Interviewer: The target is a DUF3718 domain-containing protein from Ferrimonas, possibly just one domain of it, and the binder is a 94-residue minibinder.

Target sequence: MKTLLLASAVLMTTTVGATEFVAADNSRETKLCMAAATANTLQMNVAIDRSGYKLQSIARGIACNDEPINFFAARYNDDQRVVDRLNRHSRTKAKVNITDLARNENKTIIIGGSAVQ

Starting binder: DMWDVHVEGLVIFARKLIKYLQGKYEGELEAIIRQAQAAQTPAELKAAFEKARPYYEEALKEVEGWENAEEIKEELNNLFDDFQIEFTEWVRAQ

Computed backbone of the complex, before any changes:
Amino acid sequence: MKTLLLASAVLMTTTVGATEFVAADNSRETKLCMAAATANTLQMNVAIDRSGYKLQSIARGIACNDEPINFFAARYNDDQRVVDRLNRHSRTKAKVNITDLARNENKTIIIGGSAVQ
Amino acid sequence: DMWDVHVEGLVIFARKLIKYLQGKYEGELEAIIRQAQAAQTPAELKAAFEKARPYYEEALKEVEGWENAEEIKEELNNLFDDFQIEFTEWVRAQ
Repeated sequence: MKTLLLASAVLMTTTVGATEFVAADNSRETKLCMAAATANTLQMNVAIDRSGYKLQSIARGIACNDEPINFFAARYNDDQRVVDRLNRHSRTKAKVNITDLARNENKTIIIGGSAVQ
Repeated sequence: DMWDVHVEGLVIFARKLIKYLQGKYEGELEAIIRQAQAAQTPAELKAAFEKARPYYEEALKEVEGWENAEEIKEELNNLFDDFQIEFTEWVRAQ
């Protein structure tokens, strides 16, 4: 009997419209960025609680693919309450960018989160 | 899974109520948490949420005059509204 080594790469993937989001790593920052792109407001509350960070620290201190998390959320998340909540605690308010979401059909985006200091 | 997210959302809400009520109703709110965690139907989970409503209203009164009252009220209002709105929409879609 041949033994097959199955490499189970459990990739955290979510889909918003036709866009697929793939987490680059398993860090708290990347998980927050995944939520910022894809979560509804309830899921975002859960993600914030699980992170152990305060909302203001997240809104001012987390970058997603090298942009501030509130701008990242405005780019990808269609739940305006998530965007508004992050904006309220951010240094600079992001406007909603529906055009990028509409142009991302059948696209895979790799998301990496980092703490900005 | 959205079911687990709704349960966890309610548990988080109840834990914040324990915190801001400074432990006054801890026994009652822990019972609501256990009810939410034991719920097997949307109606059961909604019943647990409705039991938490008077404590949410009491917490809003309790924090009046605190240094960070407006921030705490915003947090509690978000948790309350997020559950009520998202849970209602999710049940409708089932």

What is the site like?

Designer: It is mostly helical. The target's Leu42 and Val46 offer nonpolar surface amid polar Asn40, Thr41, Gln43 and Asn45. Its charged residues include Asp49, Arg50, Arg81, Arg85 and Arg88. The binder meets it with helices 1 and 4. All the structures and binding changes here are a computer model's predictions, not measurements.

Interviewer: Each trial changes the template, meaning the best binder so far. What happens with Glu74 to Ala, in helix 4?

Designer: It comes out behind in the prediction. Glu74 lies against the target's Arg88 and forms a salt bridge with it. Alanine has neither the reach nor the charge for that, and the model finds no reliable placement for this variant, so the structural explanation is tentative. Glu74 stays.

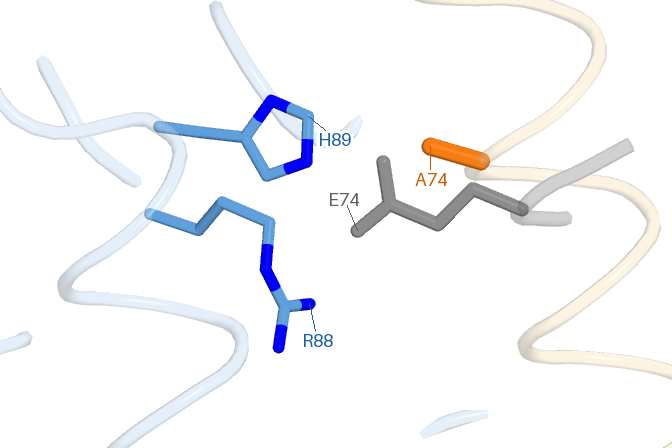
Glu74 to Ala near the target's Arg88 and His89, with the old side chain in gray, the new one in orange and target residues in blue. These views use one predicted model apiece and draw its polar contacts as dashes; the text counts only contacts that most of the models share.

Interviewer: And Ile85 to Tyr, on the same helix?

Designer: That comes out ahead in the prediction and becomes the template. Isoleucine only grazes the target's Arg81, while tyrosine rests against it. A broad aromatic ring suits arginine's long chain and flat charged end, which may explain the gain. Nearby, the binder's Glu86 gains a hydrogen bond to the target's Thr41, and its Asp82 loses contact with Leu42.

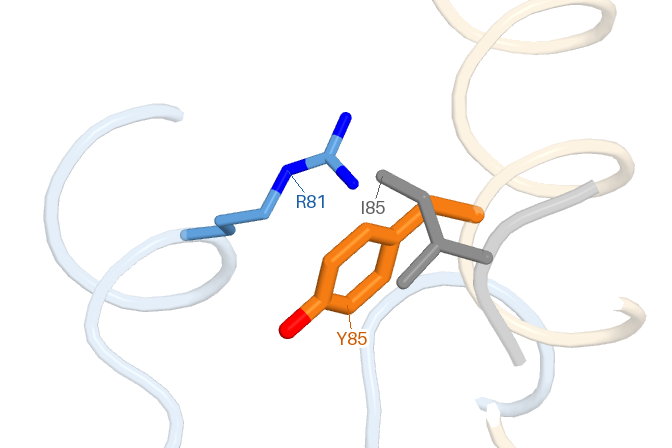
Ile85 to Tyr, shown with the target's Arg81.

Interviewer: What about Leu79 to Phe, also in helix 4?

Designer: The prediction puts it far ahead, so Phe79 joins the template. Both side chains sit against the target's Asn45, but new contacts appear elsewhere. The binder's Lys16 and Glu71 form salt bridges with the target's Asp49 and Lys54, respectively, and binder Asn78 makes a hydrogen bond to Asn45 involving the backbone. The larger nonpolar ring may seat the helices better against the site.

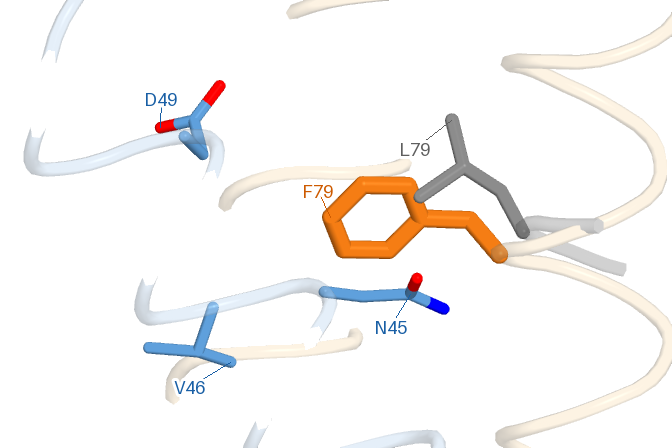
Leu79 to Phe, with the target's Asn45, Val46 and Asp49.

Interviewer: Over in helix 1, how does Ile12 to His fare?

Designer: It falls far behind in the prediction, and Ile12 stays. Isoleucine touches both Val46 and Asp49 on the target. Histidine hydrogen-bonds to Asp49 but gives up Val46, and the binder's Met2 loses the target's Gln43. The new polar bond apparently cannot make up for the lost nonpolar fit.

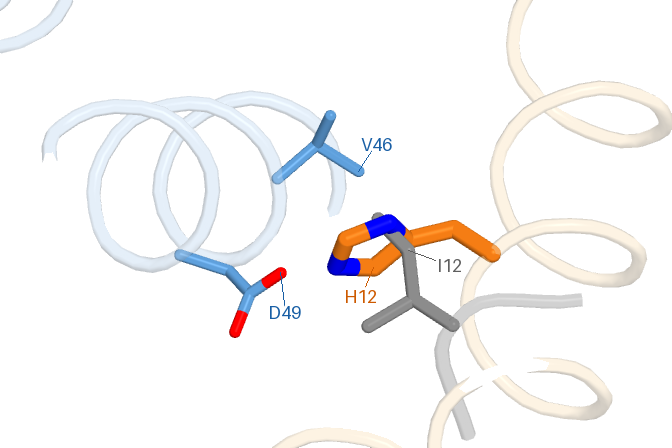
Ile12 to His, beside the target's Val46 and Asp49.

Interviewer: What does Gln40 to Thr do, in a binder loop?

Designer: It comes out about level in the prediction. Neither residue makes lasting contact with the target, so there is little to gain or lose. The template is unchanged.

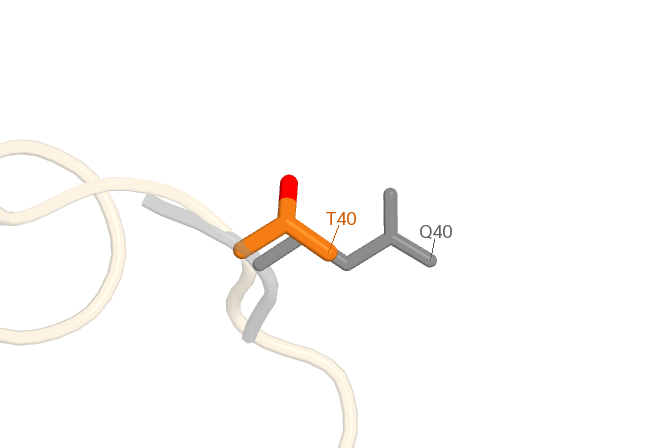
Gln40 to Thr, with no target residue near enough to draw.

Interviewer: And Asp4 to Pro, early in helix 1?

Designer: The predicted result is roughly a tie, so Asp4 remains. Neither side chain engages the target, and proline is often tolerated in a helix's first turn. Elsewhere, the binder's Asp82 regains the target's Leu42 while Phe83 loses it, and the Glu71 bridge to the target's Lys54 disappears, with little net effect.

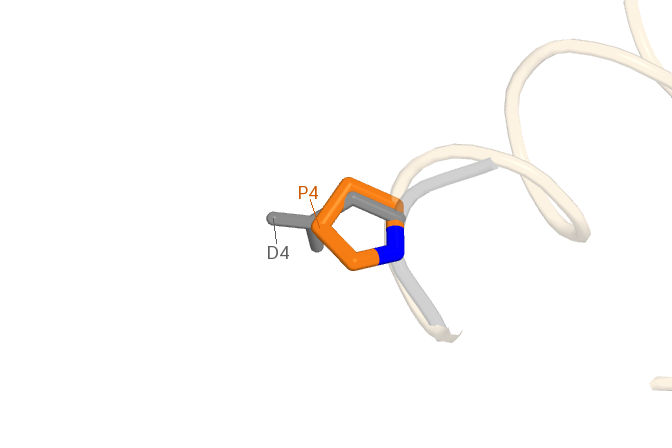
Asp4 to Pro, with no target residue within drawing range.

Interviewer: Next door, what about Val5 to Thr?

Designer: It lands neither ahead nor behind in the prediction. Threonine has nearly valine's shape and keeps the same contacts with the target's Leu42 and Gln43. Shape may matter more here than being wholly nonpolar. The template keeps valine.

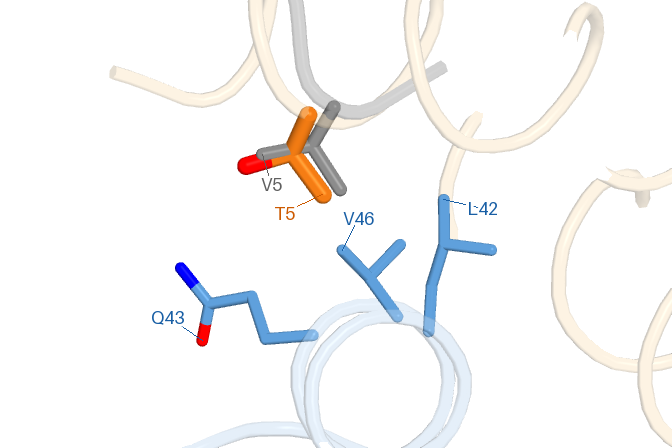
Val5 to Thr, with the target's Leu42, Gln43 and Val46.

Interviewer: How does Ile12 to Tyr come out?

Designer: Far behind in the prediction, so isoleucine stays. Where Ile12 fits against the target's Val46 and Asp49, the tyrosine variant has no dependable modelled arrangement, and I cannot describe its contacts. Together with histidine, it suggests that this spot prefers an aliphatic side chain to a ring bearing polar atoms.

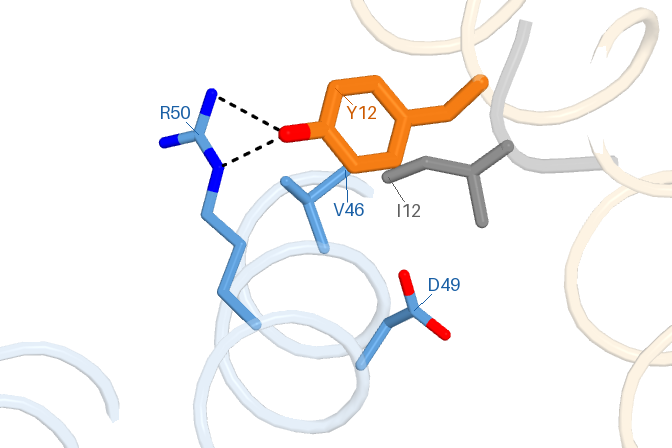
Ile12 to Tyr, with the target's Val46, Asp49 and Arg50.

Interviewer: What about two replacements together, Gly9 to Ser in helix 1 and Gln35 to Glu in helix 2?

Designer: The pair comes out ahead in the prediction, and both enter the template. Gly9 only brushes the target's Leu42 and Val46, whereas serine settles against Leu42. Position 35 has no persistent target contact before or after. Serine is the likelier contributor, but this trial alone cannot separate them.

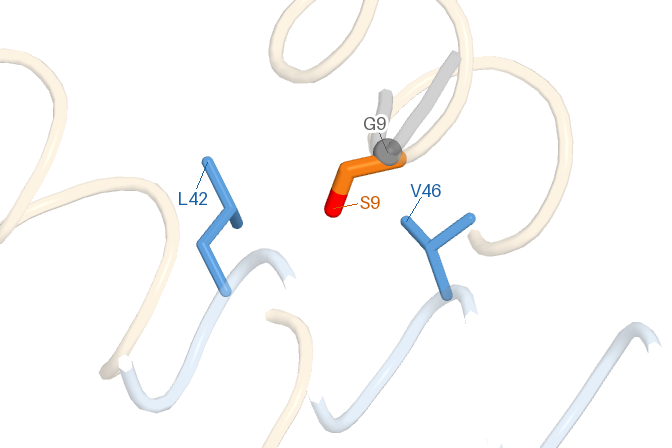
Gly9 to Ser, with the target's Leu42 and Val46.

Interviewer: What happens with Ser9 to Gly, keeping Glu35?

Designer: That comes out behind in the prediction, so Ser9 stays. The contact with the target's Leu42 fades, and the binder's Glu74 no longer rests on the target's His89. This isolates a benefit from serine, which may fill a small gap and also steady the helix better than flexible glycine.

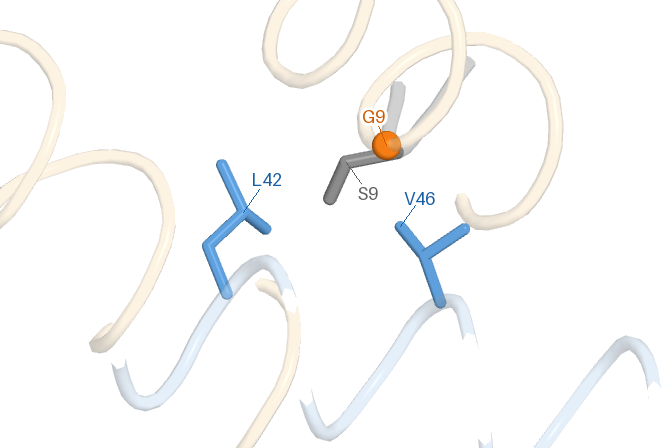
Ser9 to Gly, with the target's Leu42 and Val46.

Interviewer: And Phe79 to His?

Designer: The prediction leaves it far behind, and phenylalanine is retained. Histidine still lies against the target's Asn45, but the binder's Asn78 loses its hydrogen bond to that residue, and Glu74 loses the target's His89. A ring alone seems insufficient. Phenylalanine's greater size and nonpolar character probably matter.

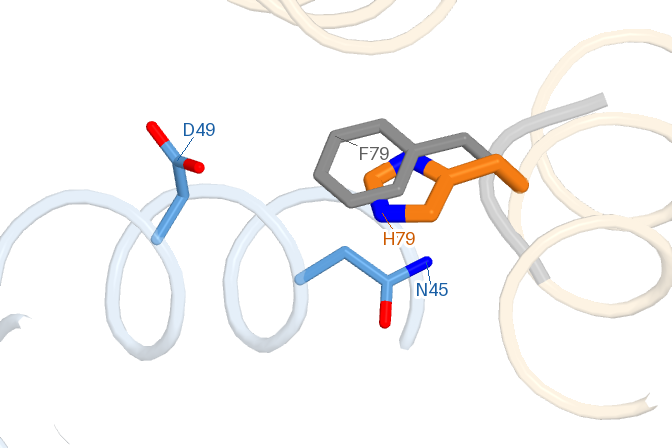
Phe79 to His, with the target's Asn45 and Asp49.

Interviewer: How about Glu8 to Val in helix 1, together with Phe79 to Asn?

Designer: Together they come out far behind in the prediction, and neither is kept. Glu8 touches the target's Val46 and forms a salt bridge with Arg50, but valine holds no regular contact. Asn79 hydrogen-bonds to the target's Arg85 in place of phenylalanine's contact with Asn45. The binder shifts position, losing the Lys16 bridge to the target's Asp49 and the Asn78 bond to its Asn45. Either replacement, or both, could be responsible.

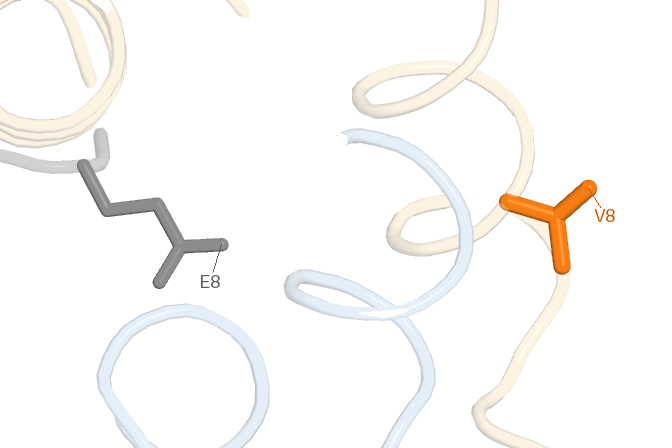
Glu8 to Val, with the old binder overlaid on the new pose and no target residue close enough to draw.

Interviewer: What does Ser9 to Val give?

Designer: A variant that comes out behind in the prediction, so serine remains. Valine still touches the target's Leu42, but the binder's Met2, Glu74 and Asn78 lose contacts with Gln43, His89 and Asn45, respectively. Its branched bulk may nudge the helices out of place. With glycine also trailing, the space seems to suit a small side chain.

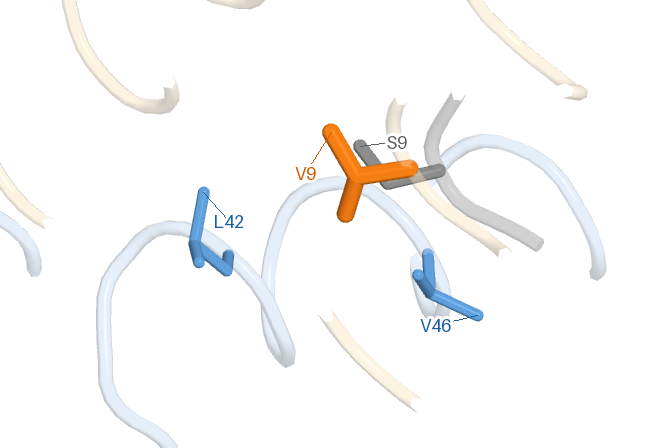
Ser9 to Val, with the target's Leu42 and Val46.

Interviewer: And His6 to Phe, in the same helix?

Designer: It runs about even in the prediction, and His6 stays. Either ring lies against the target's Leu42. The binder's Glu74 loses contact with the target's His89, and Asp82 loses a salt bridge to Arg81. The contacts do not explain why those losses cost so little.

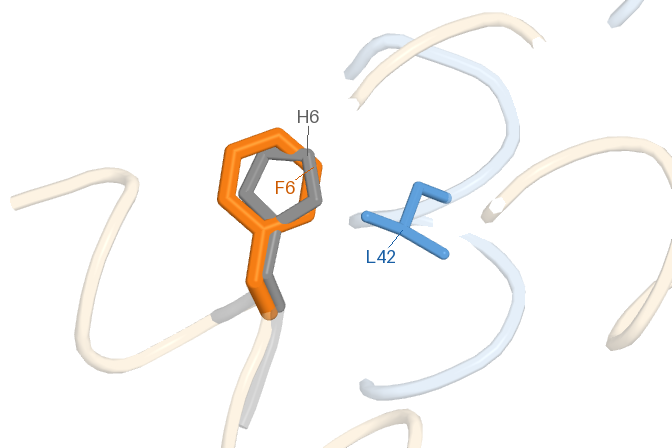
His6 to Phe, beside the target's Leu42.

Interviewer: What about Glu26 to Lys, in helix 2?

Designer: The prediction is essentially unmoved, as is the template. The charge reverses, but neither residue holds a contact with the target, so it is probably too far away to matter.

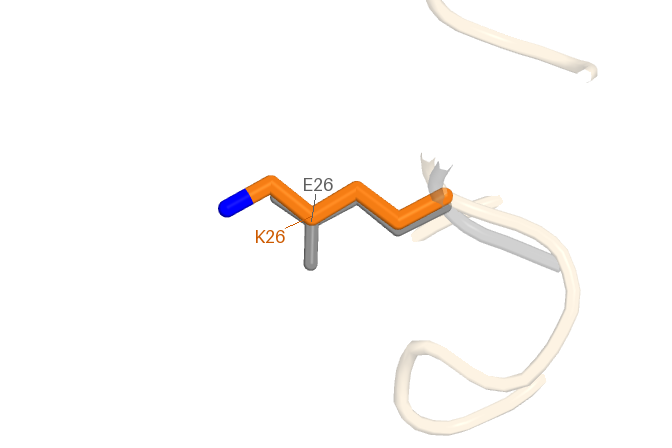
Glu26 to Lys, with no target residue near enough to show.

Interviewer: How does Glu86 to Thr fare, in helix 4?

Designer: It comes out behind in the prediction, so Glu86 is kept. Glutamate hydrogen-bonds to the target's Asn40 and touches both Asn40 and Leu42, though it sits near the like-charged Asp79 of the target. Shorter threonine removes that repulsion but keeps only Leu42. Reaching Asn40 appears to be worth more, even though the binder's Asn78 now gains a hydrogen bond to the target's Arg85.

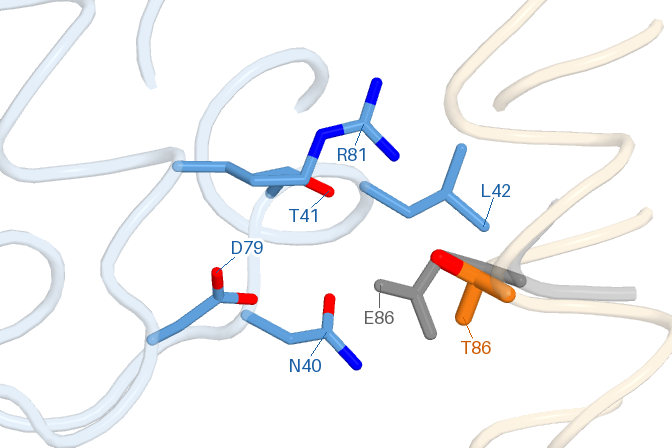
Glu86 to Thr, with the target's Asn40, Thr41, Leu42, Asp79 and Arg81.

Interviewer: And Glu8 to Pro?

Designer: That drops far behind in the prediction, and Glu8 stays. The salt bridge to the target's Arg50 and the contact with Val46 give way to a faint brush with Arg50, and the binder's Met2 loses the target's Gln43. Proline this far into a helix may also distort it, so lost charge need not be the whole cause.

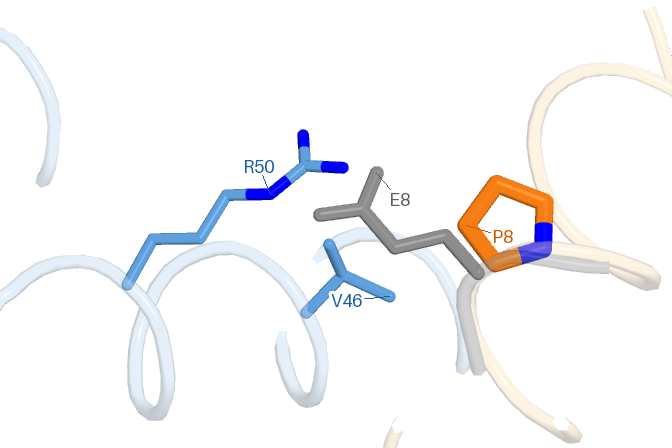
Glu8 to Pro, with the target's Val46 and Arg50.

Interviewer: Which design is best overall?

Designer: The one carrying Gly9 to Ser, Gln35 to Glu, Leu79 to Phe and Ile85 to Tyr. It comes out far ahead of the start in the prediction, and its interface is modelled with confidence.

Final binder: DMWDVHVESLVIFARKLIKYLQGKYEGELEAIIREAQAAQTPAELKAAFEKARPYYEEALKEVEGWENAEEIKEELNNFFDDFQYEFTEWVRAQ

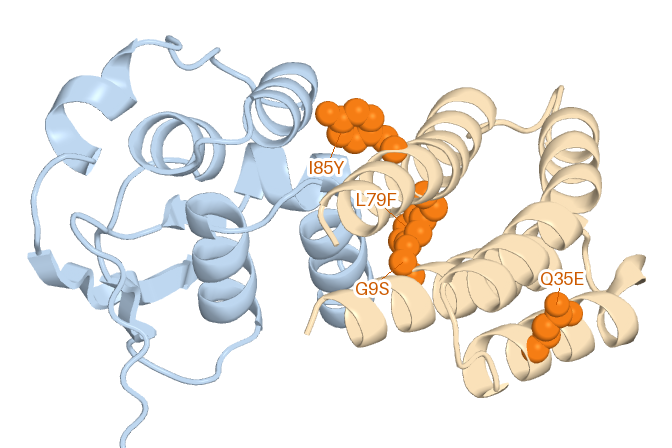
The whole final complex, with the target in pale blue, the binder in pale orange and the side chains that differ from the start as orange spheres.

Interviewer: So what does this target want from a binder?

Designer: The predictions favor a close fit along the target's Leu42, Asn45 and Val46, with polar partners around it. On helix 4, they favor a large nonpolar ring, Phe79, against the target's Asn45, and Tyr85 against its Arg81. Long acidic side chains suit binder positions 74 and 86, reaching the target's Arg88 and Asn40. The binder's Asp82 also bonds with Thr41, Asn45, Arg81 and Arg85, though no trial replaces it.

On helix 1, they favor aliphatic Ile12 against the target's Val46, small Ser9 against its Leu42, and Glu8 paired with its Arg50. Binder positions 5 and 6 accept the similarly shaped replacements tried, and positions 4, 26 and 40 show little preference.

They disfavor histidine at binder position 79, histidine or tyrosine at 12, glycine or valine at 9, proline at 8, and shortening the glutamates at 74 and 86. A new hydrogen bond is not expected to improve binding here if it costs an existing close fit.